# Fitting a nanobody to a Nitrospira phosphatase-domain protein

The target, a tyrosine-specific protein phosphatase domain-containing protein from Nitrospira: MYQITERLFVGNIYETASPPAQIGALLLVAEEYDVELPAWLPTGKIPLKEFARVEARQLADAVAWIERHITDNRVMVCCRAGMSRSVSVVMAYLCCAEGWDYDSVLRLVKTRRPGAMPLPQLEETIQCLKRLRRNGGLLPAG

The starting binder, a 114-residue nanobody: QVQLQESGGGLVQAGGSLRLSCAASGSISSFDSMGWYRQAPGKQREFVAISIGDVPPYAGSVKGRFTISRDNAKNTVYLQMNSLEPEDTAVYYCNVRRGLAQYWGQGTQVTVSA

Here is the predicted structure of the unmutated complex.
């Protein structure tokens, strides 16, 4: 598990089944795992493909999930290795919900999670998501 | 308990510069992050800059004009504001975070005249 900010963490599939005690909410973003999530804390699933561009809708749903839980909890976002899908979701949250610029977020994440590899075209997808949030704060249906 | 003392606000002409300071005092000697937010009349409070990690994040509207820095020995965060525009007019708030706790300053007024 790697800490990115005070309340935001990235983890792997092992930590998904057995999260560290400080984690109060968990989001699994890897499509290839059909695993039971811990029953004693809030959990969610948003299935992202490995090594592929993420759809703006899926990314928006993941950011909204984090927004709902991070006020009261330390949130861990997990994928297979905690390097790409989880990192990309965390970066999208920081850019869209906190308003931080992409280049600084990328540097922060690479420093705090060595080996981080954001998904293809992530910056462009985040720019699309920012425009959607400015245009009324509602995301497209489905 | 944390107390935040902001200073450095005031009236300045467009194109001018100001430097804001926020000194933290009390029982907490270190913070995970220190940063600045602002609120213009009739608008929601918005992010400006945060000192976290090695490369500080900025809001897009101030990137390249504003520079955040921090002196950990003094528990003080600074905001150097250059090339000020009338749209930068707002109350500027200091924010500091440690763990799940966050603390806000009372704010300092920055007014940029045309």
């Amino acid at each position: 598990m790697y800490q990115i900010t005070e309340r935001l963490f990235v983890g792997n599939i092992y930590e998904t089944a057995s999260p560290p005690a400080q984690i109060g909410a968990l989001l699994l973003v890897a499509e290839e795992y059909d695993v039971e999530l811990p029953a004693w804390l809030p959990t969610g699933k948003i299935p992202l493909k490995e090594f592929a561009r993420v759809e703006a809708r899926q990314l928006a749903d993941a950011v909204a999930w984090i927004e709902r839980h991070i006020t009261d909890n330390r949130v861990m976002v997990c994928c297979r290795a905690g390097m790409s899908r989880s990192v990309s979701v965390v970066m999208a949250y920081l850019c869209c919900a906190e308003g931080w610029d992409y280049d600084s977020v990328l540097r922060l994440v690479k420093t705090r999670r060595p080996g981080a590899m954001p998904l293809p075209q992530l910056e462009e997808t985040i720019q699309c998501l920012k425009r959607l949030r400015r245009n009324g704060g509602l995301l497209p249906a489905g | 308990q944390v107390q935040l003392q902001e200073s450095g606000g005031g009236l300045v002409q467009a194109g001018g510069s100001l430097r804001l300071s926020c000194a933290a005092s009390g029982s907490i000697s270190s913070f995970d992050s220190m940063g600045w937010y602002r609120q213009a009349p009739g608008k929601q409070r918005e992010f400006v800059a945060i000192s976290i990690g090695d490369v500080p994040p900025y809001a897009g509207s101030v990137k390249g004009r504003f520079t955040i820095s921090r002196d950990n020995a003094k528990n003080t965060v600074y905001l150097q504001m250059n090339s000020l525009e009338p749209e930068d007019t707002a109350v500027y708030y200091c924010n500091v975070r440690r763990g799940l706790a966050q603390y806000w300053g009372q704010g300092t007024q920055v007014t940029v005249s045309a």

The site spans a strand and loop near the target's N-terminus (Q3 to R7), a loop carrying D72 to R74, and a largely helical stretch from E98 to R112. Numbering runs sequentially along each chain, without an antibody scheme. All structures and binding effects here are computed predictions rather than bench measurements.

Each variant is built on the best design so far, the incumbent, and compared with it. Mutations are always in the binder.

## CDR2 and its neighbors along the helix

We begin with P to A at position 57, where the proline rests against target W100 and S104. This variant is predicted to be a stronger binder and becomes the incumbent. Alanine keeps only the W100 contact, but binder I52 and V55 now reach target L108, and I52 gains a backbone hydrogen bond to R112. Some contacts with target S104 and R107 disappear. Removing the rigid ring probably lets CDR2 settle differently along the helix.

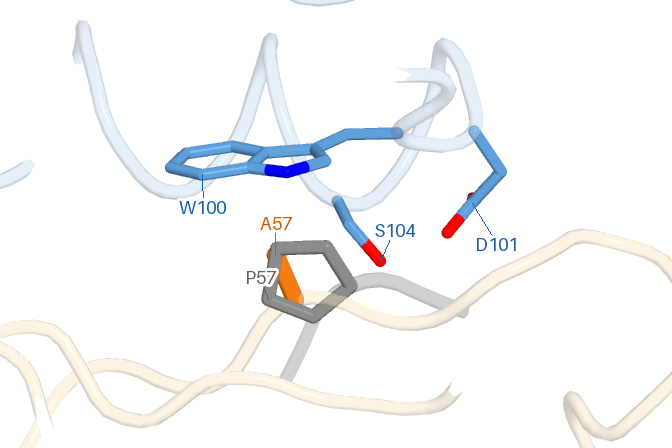
P to A at position 57 beside target W100, D101 and S104, with the old side chain gray, the new one orange and target residues blue. The close-ups each come from a single predicted structure, whose polar contacts are dashed; the text follows the consensus of the predictions, so the two can differ.

Next come F to H at position 31 and P to Y at position 56. The phenylalanine lies against target Q3 and R112, while the proline grazes S104. The predicted outcome is a decline in binding. Histidine keeps Q3 but loses R112, tyrosine makes a backbone hydrogen bond to target R107, and binder I52 slips off L108. The lost packing may outweigh the new bond.

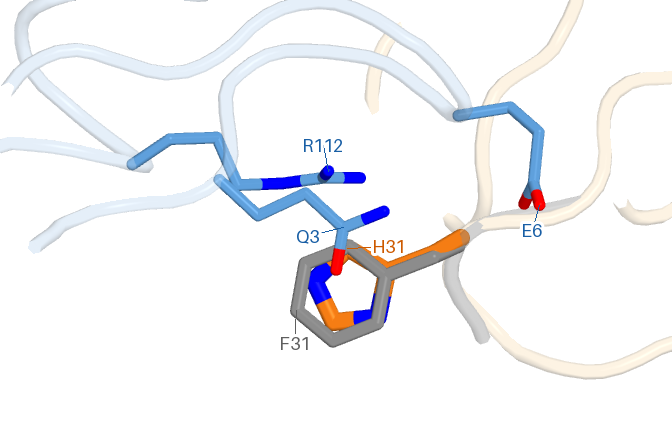
F to H at position 31, with target Q3, E6 and R112.

Another variant pairs V to L at position 55 with A to G at position 101. The valine contacts target L108 and T111; the alanine only brushes R7. In terms of predicted binding, this is an improvement, and both mutations carry forward. Leucine extends the packing to target R112, while glycine remains at the fringe of R7. Longer hydrophobic reach is a plausible explanation, though neither mutation is tested alone.

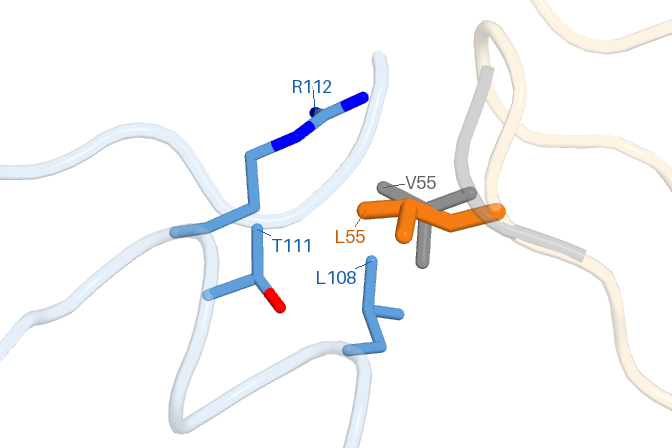
V to L at position 55, with target L108, T111 and R112.

Now take Y to L at position 58 and G to K at position 99. Both original residues make backbone hydrogen bonds, the tyrosine with target D101 and the glycine with R7. The modelled effect on engagement is a large loss. Leucine preserves the D101 bonding, but lysine's backbone bond goes to target E6, and binder S33 and R97 lose their hydrogen bond and packing there, respectively. This suggests a disturbed CDR3, although losing the aromatic ring could also matter.

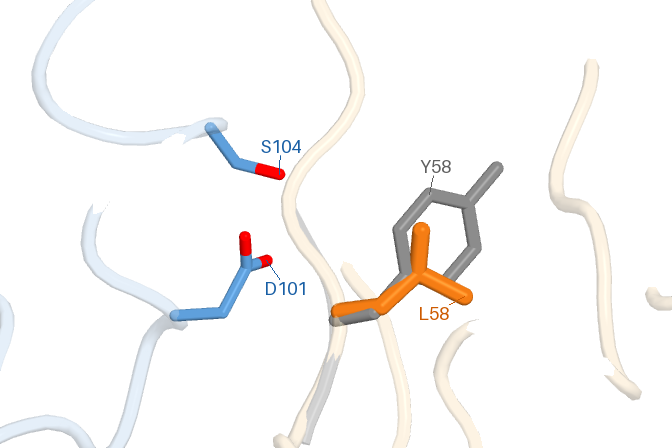
Y to L at position 58, with target D101 and S104.

## CDR1 and CDR3 around target E6 and R7

The next mutations are F to L at position 31 and L to V at position 100. Besides its packing, the phenylalanine shares a backbone hydrogen bond with target E6. The leucine lies against target R7, D72, N73 and R74, with a backbone bond to R7. The prediction is a regression from the incumbent. L31 only skims E6, and V100 keeps the backbone bond without the packing. Both replacements seem too small to cover their patches.

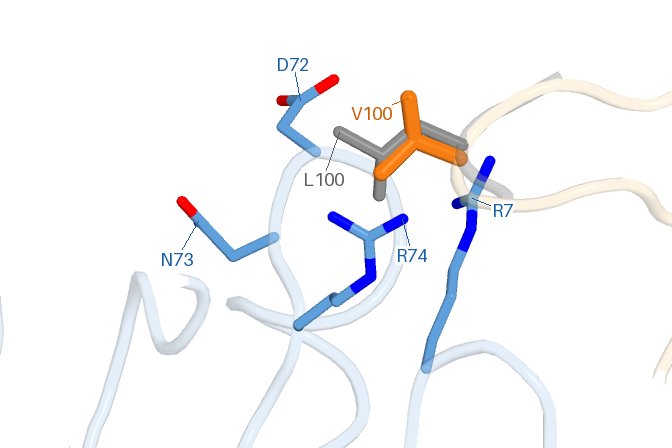
L to V at position 100, with target R7, D72, N73 and R74.

A single mutation follows, R to N at position 97. The arginine lies against target E6 and forms salt bridges with E6 and E98. The variant is expected to bind less tightly. Asparagine merely grazes target R7, binder S33 loses its bond to E6, and binder D32 ends up near that like-charged glutamate. A short, neutral side chain apparently cannot replace a long, positive one between these acids.

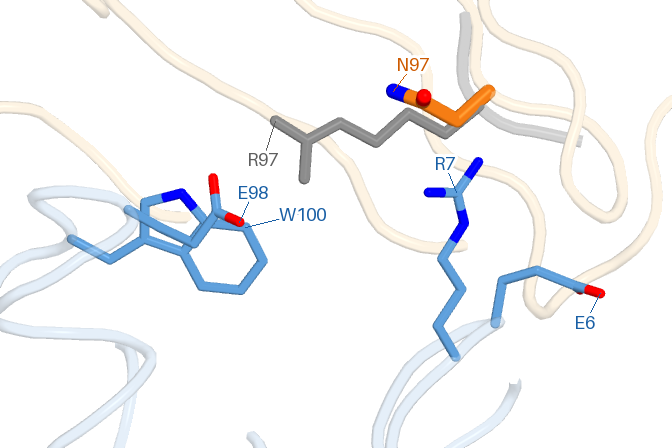
R to N at position 97, with target E6, R7, E98 and W100.

Consider L to V at position 55 with L to S at position 100. The first leucine covers target L108, T111 and R112, and the second covers R7 and D72 to R74. This variant is modelled as a much weaker binder. Valine reaches only L108, and serine hardly meets R7. Shrinking side chains at two separate patches probably gives up too much buried surface.

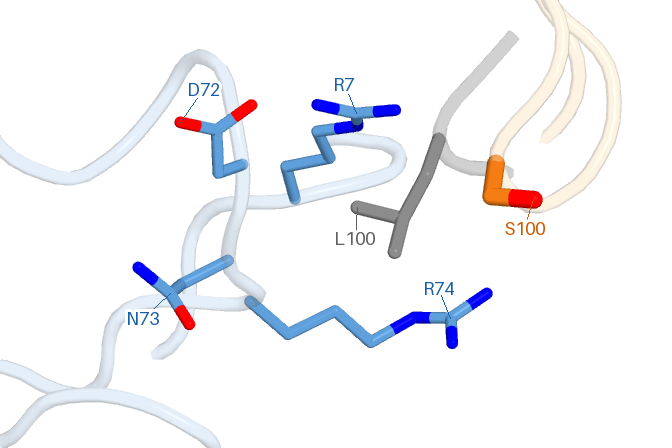
L to S at position 100, with target R7, D72, N73 and R74.

Two acids come next: G to D at position 99 and L to E at position 100. Both original residues make backbone hydrogen bonds to target R7, and the leucine also packs across D72 to R74. The computed outcome is a decline. Aspartate keeps its bond and adds a salt bridge to target R74, but glutamate retains only a glancing contact with R7, and binder S33 lets go of E6. Even beside arginines, charge pairing seems a poor trade for leucine's packing.

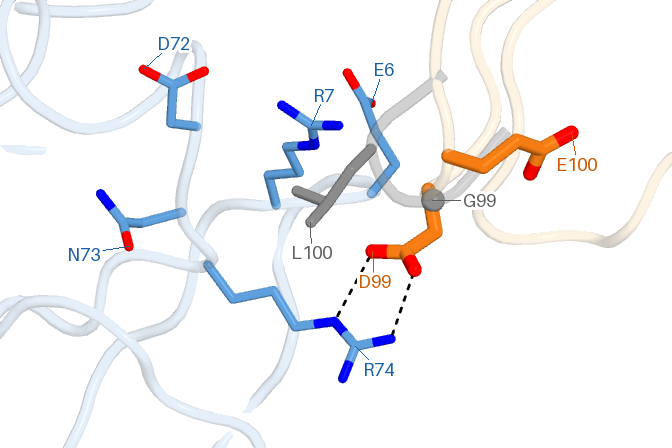
L to E at position 100 and G to D at position 99, with target E6, R7, D72, N73 and R74.

Then come S to K at position 33 and G to K at position 101. The serine hydrogen-bonds to target E6, and the glycine sits at the edge of R7. For predicted binding, this is a long step backward. No reliable bound arrangement emerges, so contacts cannot explain the result. Crowding by either lysine is one possibility.

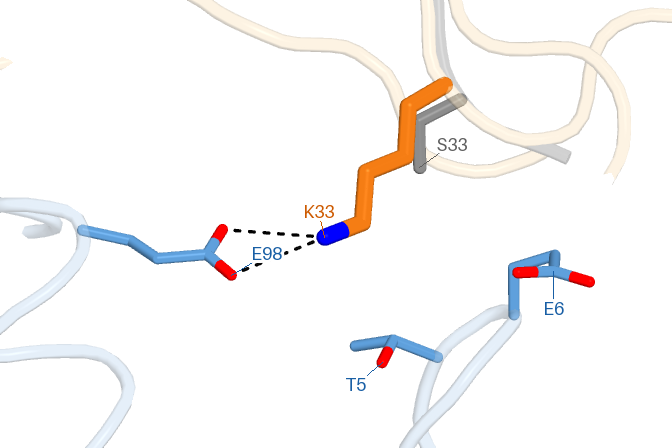
S to K at position 33, with target T5, E6 and E98.

Another pairing is R to Y at position 97 and G to D at position 99. The arginine bridges target E6 and E98, while the glycine bonds to R7 through the backbone. The expected effect on engagement is a large loss. Tyrosine lies against R7 instead of the acids. Aspartate makes a backbone bond to E6 but brings its own negative charge close, and binder S33 loses its bond. Lost attraction and added repulsion probably compound.

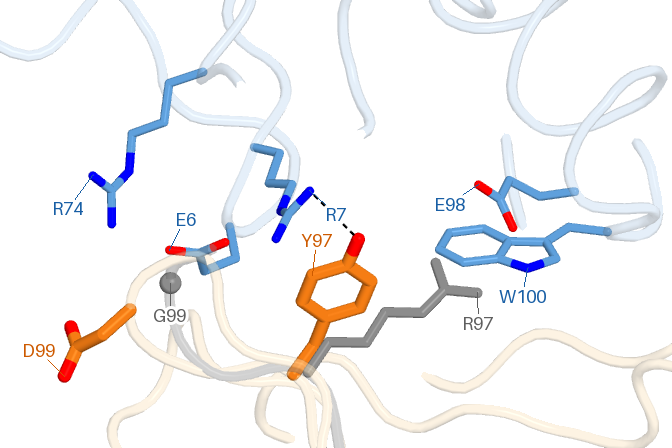
G to D at position 99 and R to Y at position 97, with target E6, R7, R74, E98 and W100.

## Around target W100, D101 and E98

Here the mutation is A to K at position 57, where alanine sits against target W100. The prediction is a severe regression, with no trustworthy docked structure. Since alanine also outperforms proline here, the space may simply be too tight for a long, charged side chain.

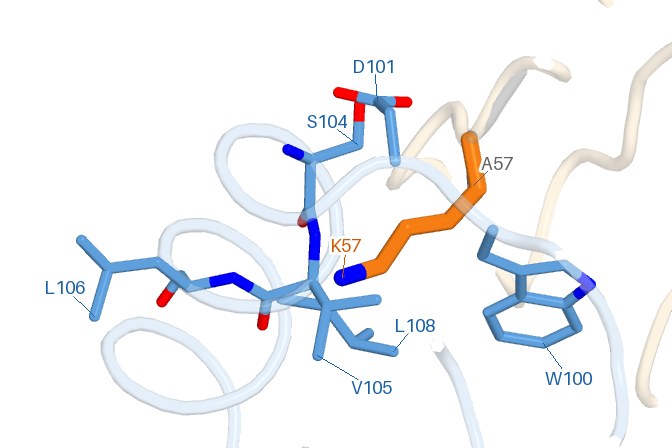
A to K at position 57, laid onto the incumbent's pose, with target W100, D101, S104, V105, L106 and L108.

Next are S to G at position 33 and Y to F at position 58. The serine hydrogen-bonds to target E6, and the tyrosine has backbone bonds with D101. The variant is predicted to bind more tightly and becomes the incumbent. Glycine makes no consistent target contact, while phenylalanine preserves the D101 bonding. The contacts do not explain the gain, but they suggest that both hydroxyl groups are dispensable.

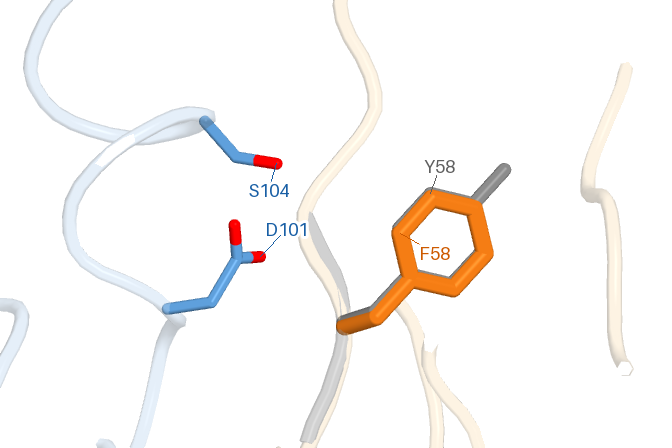
Y to F at position 58, with target D101 and S104.

We then try G to S at position 33 with R to K at position 97. The glycine has no stable target contact; the arginine packs against target E6 and pairs with E98. This is computed to be a much weaker binder. Serine does not recover its earlier bond. Lysine keeps the E98 salt bridge but loses the E6 packing, and binder L100 comes away from R74. Positive charge alone may not replace arginine's broad, flat end, though the serine could share responsibility.

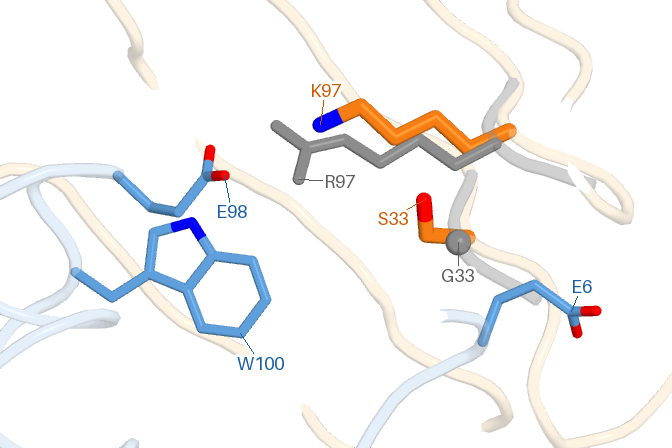
R to K at position 97 and G to S at position 33, with target E6, E98 and W100.

## The loops facing target R112 and R7

Now come S to M at position 30 and F to Q at position 31. The serine makes a backbone hydrogen bond to target R112, while the phenylalanine packs against Q3 and R112 and bonds to E6's backbone. Binding is predicted to decline. Methionine keeps the serine's bond. Glutamine retains Q3, trades R112 packing for a hydrogen bond and loses the E6 link. As with histidine and leucine, the broad phenyl ring seems to be missed.

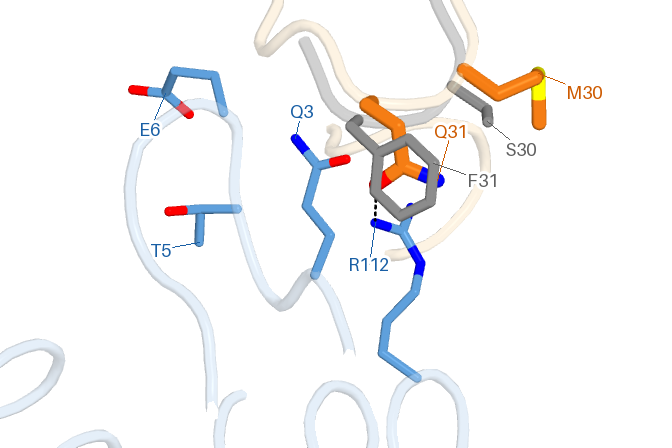
F to Q at position 31 and S to M at position 30, with target Q3, T5, E6 and R112.

Another variant combines I to R at position 52 and P to Y at position 56. The isoleucine nestles against target W100 and L108 with a backbone bond to R112, and the proline has a backbone bond to S104. In modelled binding, this is a major step backward, and no dependable pose appears. Arginine plausibly suits neither the hydrophobic patch nor the positive R112 nearby, but the tyrosine may contribute too.

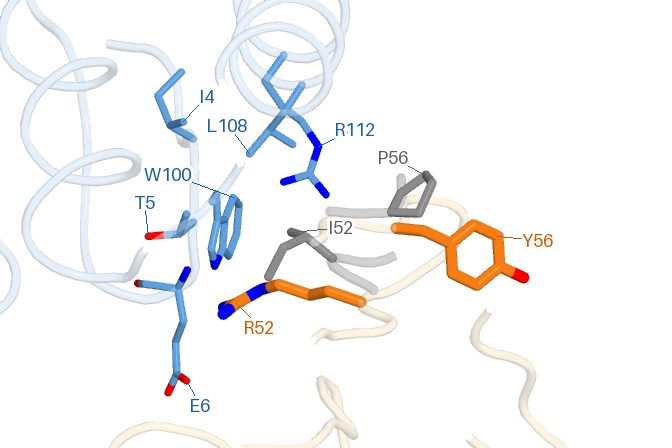
I to R at position 52 and P to Y at position 56, with target I4, T5, E6, W100, L108 and R112.

Take A to V at position 57 with G to S at position 99. The alanine touches target W100, and the glycine has its backbone bond to R7. The predicted effect on engagement is a loss. Valine adds packing on target S104 and serine adds a hydrogen bond to R74, yet backbone bonds vanish between binder P56 and target S104, F58 and D101, and L100 and R7. The extra bulk may nudge both loops out of place.

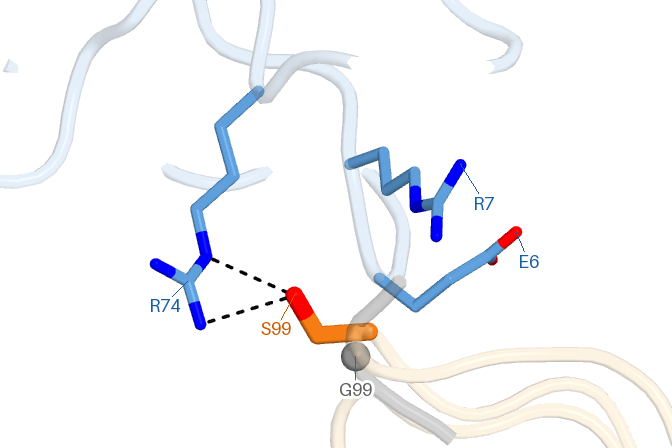
G to S at position 99, with target E6, R7 and R74.

## What this target wants

The best design overall carries S to G at position 33, V to L at 55, P to A at 57, Y to F at 58 and A to G at 101. It is predicted to bind far better than the starting nanobody, with a confidently modelled interface.

Its sequence is: QVQLQESGGGLVQAGGSLRLSCAASGSISSFDGMGWYRQAPGKQREFVAISIGDLPAFAGSVKGRFTISRDNAKNTVYLQMNSLEPEDTAVYYCNVRRGLGQYWGQGTQVTVSA

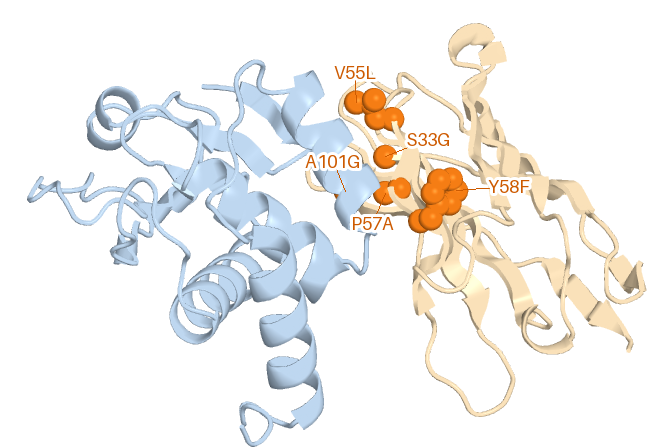
The final complex, with the target pale blue, the binder pale orange and side chains that differ from the start as orange spheres.

The predictions favor a hydrophobic core around target W100 and L108, supplied by binder F47, I50, I52, L55 and a small A57. Beside it, binder P56 and F58 make backbone bonds to target S104 and D101, and framework K63 pairs with target D101 and D103. Positions 47, 50 and 63 are never varied, so their importance is inferred from contacts alone.

Elsewhere, the models prefer phenylalanine at binder position 31 against target Q3 and R112, arginine at 97 beside E6 and E98, and leucine at 100 across R7 and D72 to R74. Glycine is favored at 33, 99 and 101, though that evidence comes from paired mutations.

The predictions argue against bulk at binder position 57, charged side chains in the hydrophobic core, acids near target E6, and shortening the leucines at 55 and 100. A new hydrogen bond or salt bridge is unlikely to pay for lost packing or a broken backbone bond.